# Redesigning a minibinder against a GCN5-like N-acetyltransferase

The surface covered by this binder was mostly helical. It was a strip of small and hydrophobic side chains, with a proline and glutamates toward one end and a tryptophan and another proline at the other. It belonged to a GCN5-like N-acetyltransferase from Actinocatenispora.

Target sequence: MPDTSVTDTAVPALAADEQVLVDLLTRVFETDPIAEWVFPDADRRRAVLPRFFGILYSAAVGNGGAYTNAARTGVLLSLPAGATEPPELIGQLLEAVGEDAARFGAVAQAQAERRPDRAHQYFTFGGLEPSVRGQGVAGALFASVLRQCDATGVGGYLEASSPAGLALAHRYGFTEFGDEIRMPDGPALQPMWRDARALD

The 88-residue binder laid two helices along that strip.

Starting binder: SDDDDDDLMEELRRRFVELQKRILRKLFKRAFEEDKREKTEEEKEKIRELIGDYAKVSKKAKDIDELSPEEMKELIEELEKLLEKVEE

All structures and binding effects here were computed, not measured. Each variant was made from the best design so far, called the parent, and compared with it. Substitutions always refer to the binder.

## The two ends of the interface

F16Y/Q20V/K62R changed the residues facing target P87 and E88. Binder F16 rested on that proline, Q20 hydrogen-bonded to its backbone, and K62 lay against the glutamate. With these substitutions, the binder was predicted to hold the target far less firmly. No reliable binding arrangement emerged. Valine cannot make glutamine's side-chain hydrogen bond, which may have mattered, but the changes could not be separated.

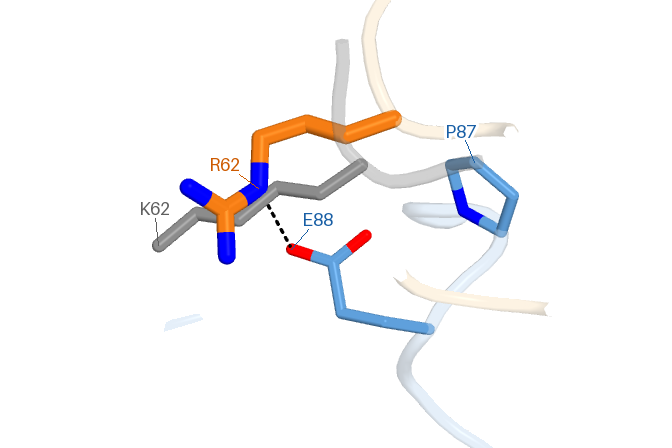
K62R near target P87 and E88, with the old side chain in gray, the new one in orange and target residues in blue. Only one of the repeated predictions is pictured each time, with dashes for its possible hydrogen bonds; the description keeps to bonds found in a majority of the models.

R22K/F32W paired binder R22, which had no steady contact, with F32, which sat against target W37, A106 and P184. The variant was expected to be better able to bind, and it became the parent. K22 made no steady contact either, while W32 kept the phenylalanine's partners. The larger ring plausibly covered this hydrophobic patch more fully, though it was not tested alone.

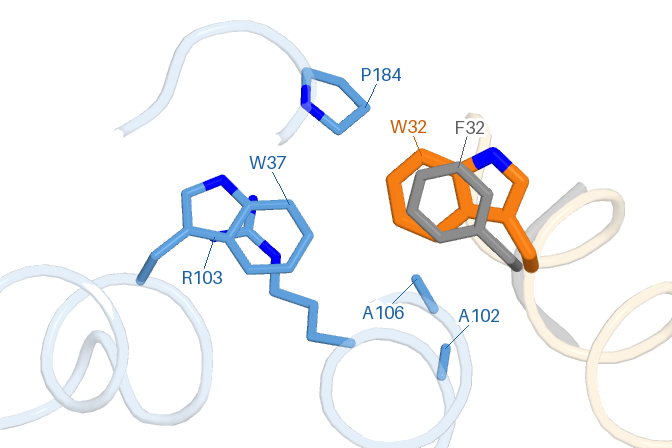
F32W beside target W37, A102, R103, A106 and P184.

K59I/K62R replaced binder K59, which formed a salt bridge with target E95, and K62, the neighbor of target E88. This sequence bound far more loosely in the prediction. I59 only grazed target E88, while R62 formed a salt bridge with it and binder S58 settled against it. The new ion pair apparently did not compensate for putting a hydrophobic side chain on an acidic edge.

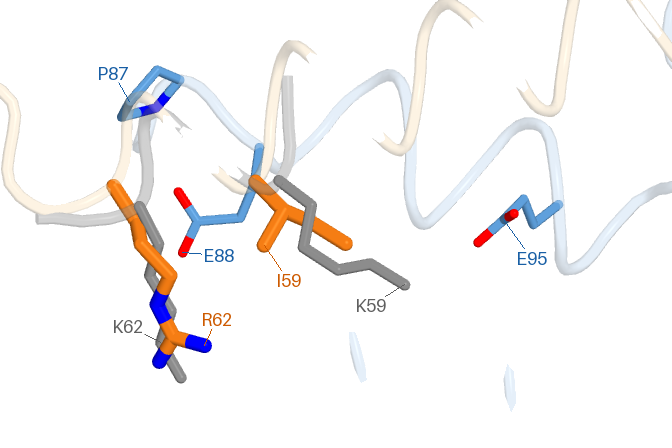
K59I and K62R with target P87, E88 and E95.

## The center and its flanks

F28L/R48L altered binder F28, which lay across target L94, G105 and Q109, and R48, which had no steady partner. Its modelled association was on par with that of the parent, which was retained. L28 kept the same partners and L48 reached target G98, suggesting that a smaller hydrophobic residue could serve at 28, at least in this pairing. The bridge from binder K59 to target E95 disappeared with no net cost.

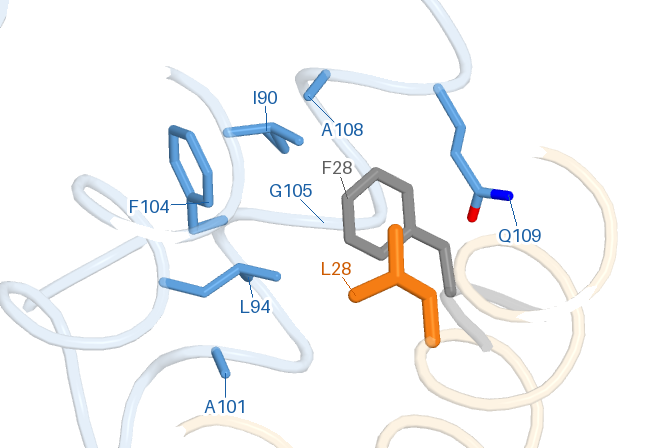
F28L among target I90, L94, A101, F104, G105, A108 and Q109.

W32F/S58A restored phenylalanine against target W37, A106 and P184 and trimmed binder S58, which brushed target P87, E88 and G91. The binder was computed to hold the target far less firmly. F32 kept the tryptophan's partners, and A58 still skimmed target P87 and E88. Undoing the earlier ring enlargement may have contributed, but such similar contacts did little to explain so large a drop.

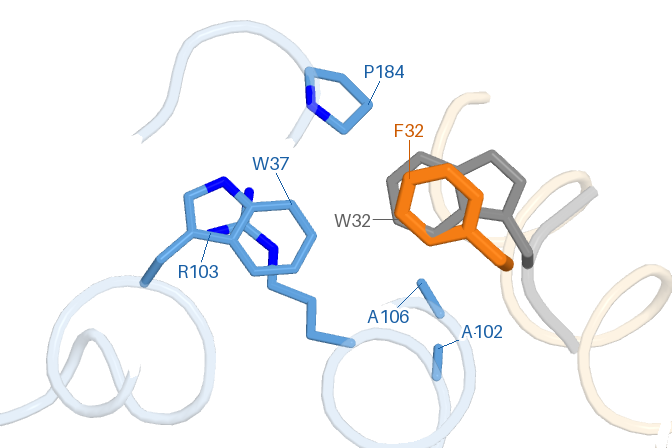
W32F beside target W37, A102, R103, A106 and P184.

R37N/S58I changed binder R37, which had no steady contact, and again S58, with its light touch on target P87, E88 and G91. The variant was predicted to be far less able to bind. It could not be placed on the target with confidence. A branched isoleucine may have been too bulky where the binder's helix passed close to the target's glycine.

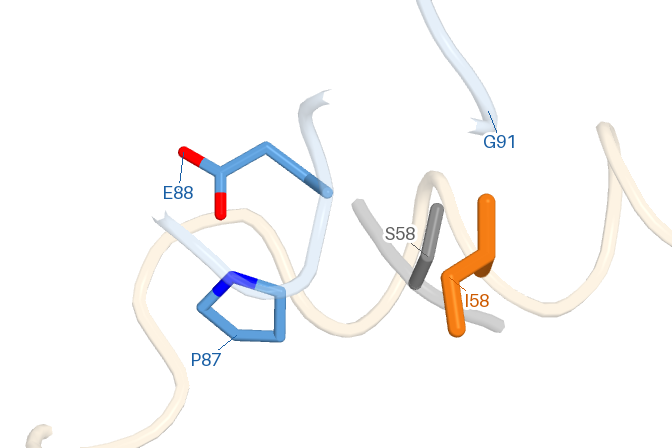
S58I facing target P87, E88 and G91.

## The patch around target W37 and P184

D35W/A61I/K62H touched both ends of the site, where binder D35 met target A102, A61 met target P87, and K62 met target E88. This sequence was expected to bind far more loosely. W35 reached target W37, R103 and P184, and I61 touched target P87 and E88, but H62 only skimmed target E88 and Q92. Binder F28 and I51 gained target I90 and A101 respectively, while A55 lost target G91 and E95. Added bulk at the ends may have unseated the middle of helix 2.

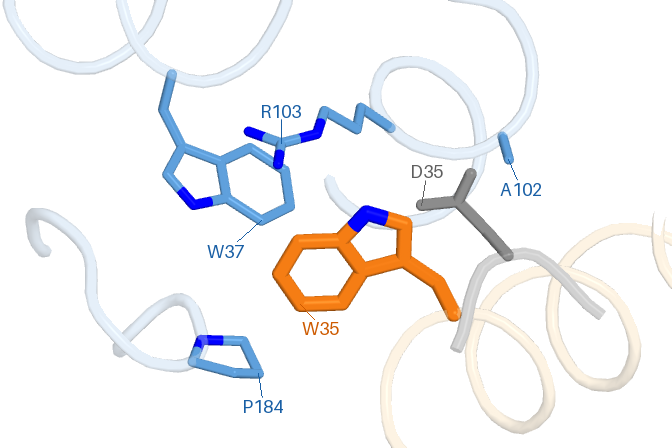
D35W with target W37, A102, R103 and P184.

W32Y/A55K exchanged the ring against target W37, A106 and P184, along with the alanine against target G91 and E95. Its computed association was strongly disfavored relative to the parent. Y32 no longer reached target W37. K55 formed a salt bridge with target E95, but binder K59 lost its own, so one ion pair merely replaced another. Leaving the target's tryptophan uncovered may have been costly, as may crowding two lysines together.

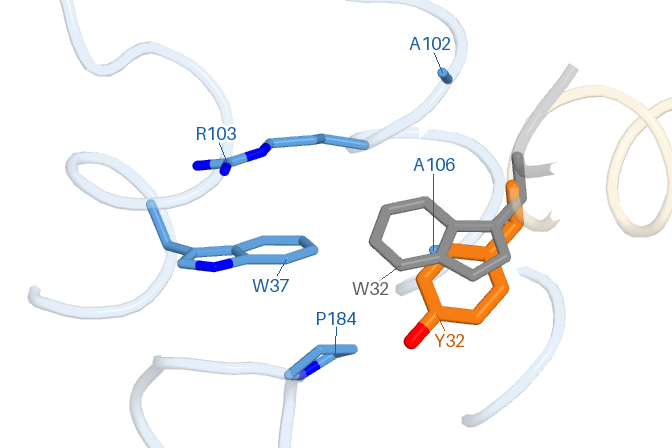
W32Y beside target W37, A102, R103, A106 and P184.

W32I/A61N removed that same ring from the target's W37 patch and put a polar side chain where binder A61 touched target P87. The modelled binder held the target far less firmly. I32 kept target A106 and P184 but not W37, and N61 stayed on the proline. Binder F28 and I51 gained target A102, and I51 also A101, while D35 lost target A102, Y54 lost G91 and A55 lost E95. Isoleucine was perhaps too short to fill the patch unaided.

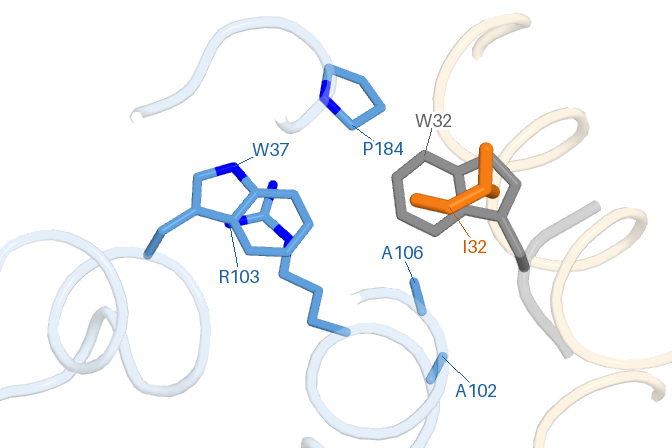
W32I beside target W37, A102, R103, A106 and P184.

R25L/D35F/K62R changed binder R25, which brushed target Q109, D35 on target A102, and K62 on target E88. The prediction left this variant far less able to bind. The binder shifted, with F35 spreading over target W37, A102, R103 and A106 and L25 still only brushing Q109. R62 paired with target E95 but also approached the like-charged target R51. Despite new contacts with target I90 and Q109, binder Q20 lost its hydrogen bond, W32 left target W37, and Y54 left target G91. The ring at 35 may have displaced its neighbor at 32.

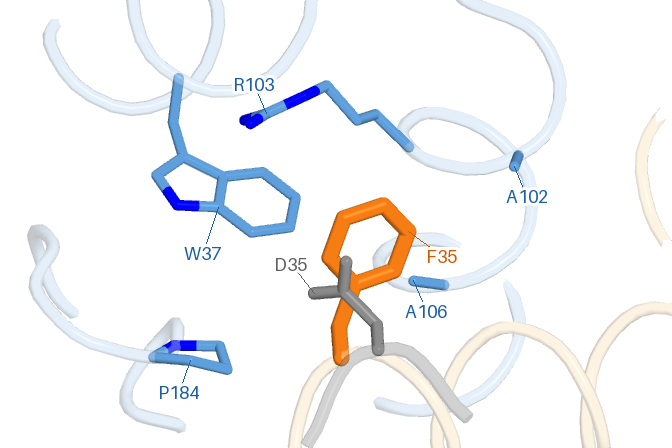
D35F with target W37, A102, R103, A106 and P184, the old binder laid onto the new pose.

## The face around target I90 and L94

F28L/S58I shrank the residue spanning target L94, G105 and Q109 and enlarged the serine near target P87, E88 and G91. This sequence was predicted to bind far more loosely, and it found no dependable docking position. Since F28L had been tolerated earlier and both S58I variants behaved alike, crowding at 58 was the likelier cause.

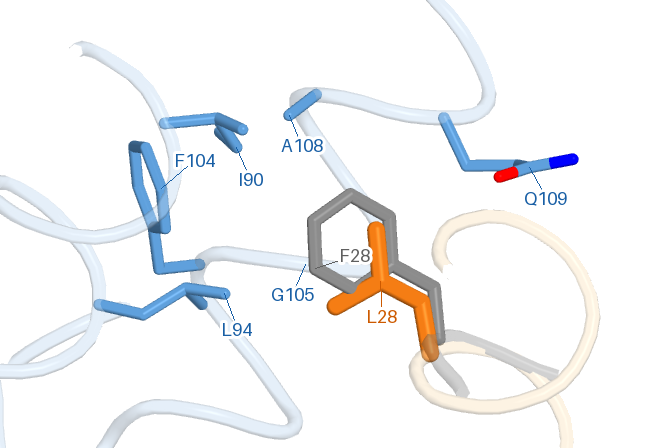
F28L among target I90, L94, F104, G105, A108 and Q109.

F28Q/I51L altered two binder residues that both leaned on target L94, with F28 also covering target G105 and Q109. Association was strongly disfavored in the model. How the binder sat remained uncertain. Burying a polar amide in this hydrophobic center was a plausible penalty, though the reshaped side chain at 51 could have contributed.

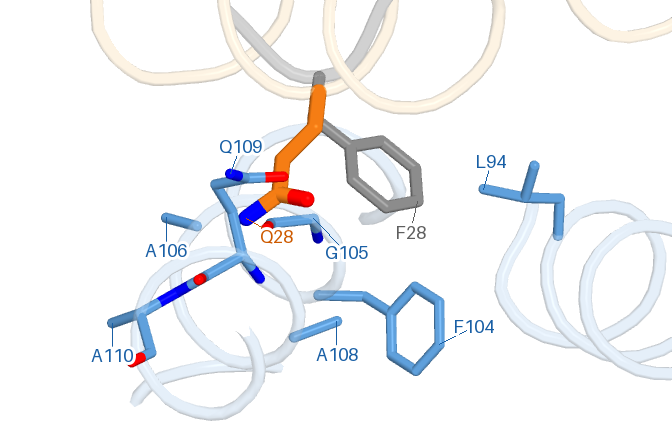
F28Q with target L94, F104, G105, A106, A108, Q109 and A110, the variant laid onto the earlier design's pose.

L24Y/A55L enlarged binder L24, which rested on target I90, and A55, which faced target G91 and E95. The binder was expected to hold the target far less firmly. Again there was no trustworthy complex to inspect. Either side chain might have fitted poorly between the closely apposed helices.

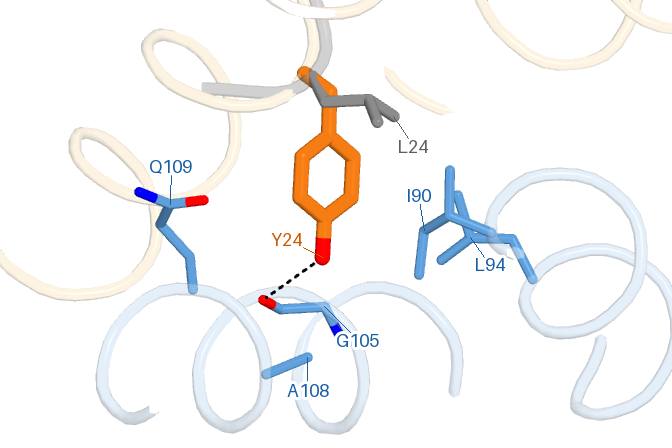
L24Y with target I90, L94, G105, A108 and Q109.

## Position 55 and the ends of helix 1

Q20V/A55R replaced the glutamine bonded to the backbone of target P87 and the alanine against target G91 and E95. The variant was computed to be far less able to bind. V20 touched the proline without a hydrogen bond, although binder Y54 now supplied one. R55 kept the alanine's partners, but binder K59 lost its bridge and A31 lost target A102. As with lysine, a long cation at 55 may have interfered with K59.

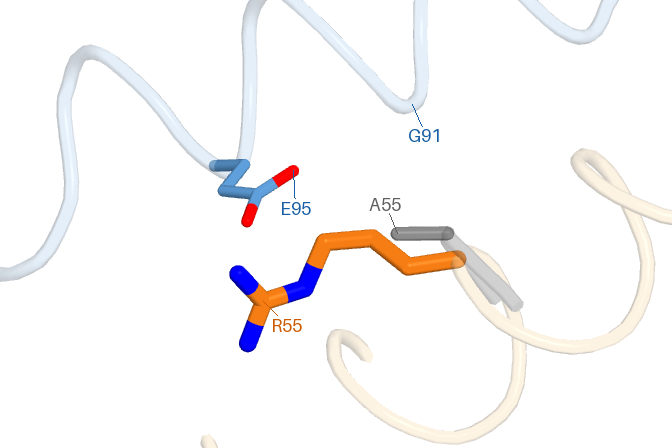
A55R facing target G91 and E95.

D7E/A55I changed binder D7, which had no steady contact, and the same alanine against target G91 and E95. This sequence was predicted to bind more tightly and became the parent, retaining R22K/F32W. E7 made no steady contact. I55 added target L94 to the alanine's partners, and binder Y54 reached that leucine too. Isoleucine probably extended the hydrophobic core. The earlier leucine differed in branching and came with L24Y, so the two could not be compared cleanly.

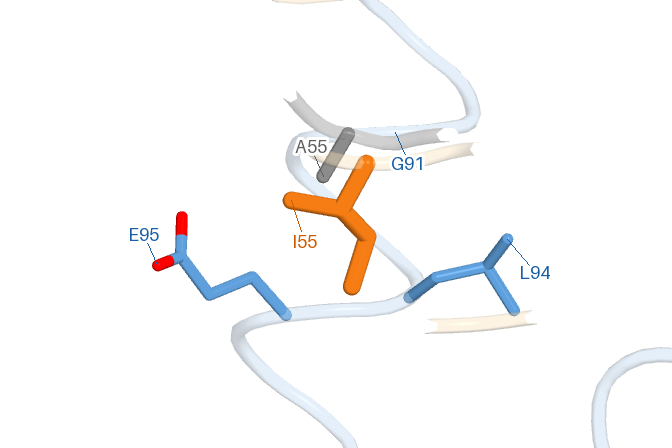
A55I against target G91, L94 and E95.

I23V/W32Y/D35I changed binder I23, which had no steady contact, D35 on target A102, and W32, which in this parent touched target W37, A102, R103, A106 and P184. Its modelled association was favored over the parent's, and all three substitutions were kept. V23 had no steady partner. Y32 touched only target A106 and P184, but I35 covered target W37, R103 and P184. Binder Q20, F28 and K29 gained contacts with target P87, A108 and Q109 respectively, while F16 lost target P87, R25 lost Q109 and I55 lost G91. Isoleucine seemingly covered what tyrosine left open, help that the earlier W32Y variant had lacked.

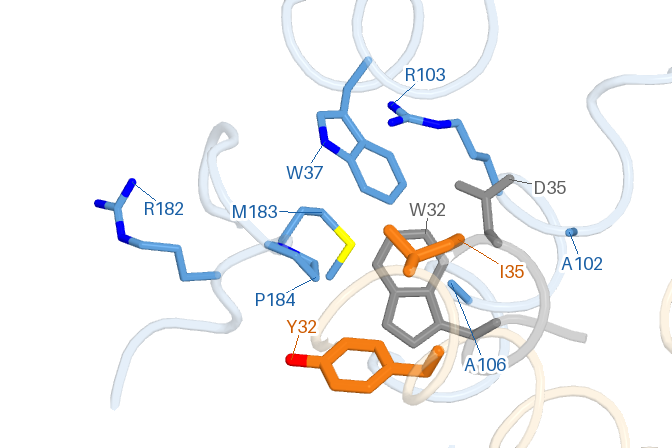
W32Y and D35I with target W37, A102, R103, A106, R182, M183 and P184.

## What this target wants

The best design carried D7E/R22K/I23V/F32Y/D35I/A55I relative to the start. It was predicted to bind far better than the starting binder, with a confidently modelled interface.

Final binder: SDDDDDELMEELRRRFVELQKKVLRKLFKRAYEEIKREKTEEEKEKIRELIGDYIKVSKKAKDIDELSPEEMKELIEELEKLLEKVEE

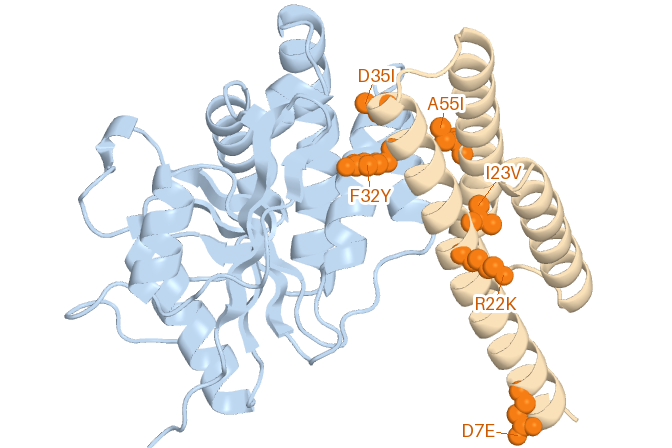
The final complex, with the target in pale blue, the binder in pale orange and side chains that differ from the start as orange spheres.

The predictions favored a hydrophobic center, with binder L24, F28, I51, Y54 and I55 gathered over target I90 and L94. Position 28 tolerated leucine in one pairing, and isoleucine suited 55. At the target's W37 and P184 patch, they favored either tryptophan at binder position 32 or tyrosine there with isoleucine at 35.

Toward the other end, the favored designs all kept binder Q20 bonded to the backbone of target P87, small residues at 58 and 61, and lysines at 59 and 62 facing target E95 and E88. Although no substitution was tested alone, the predictions argued against bulk at 58, a polar residue at 28, long cations at 55, and a large ring at 35 beside tryptophan at 32.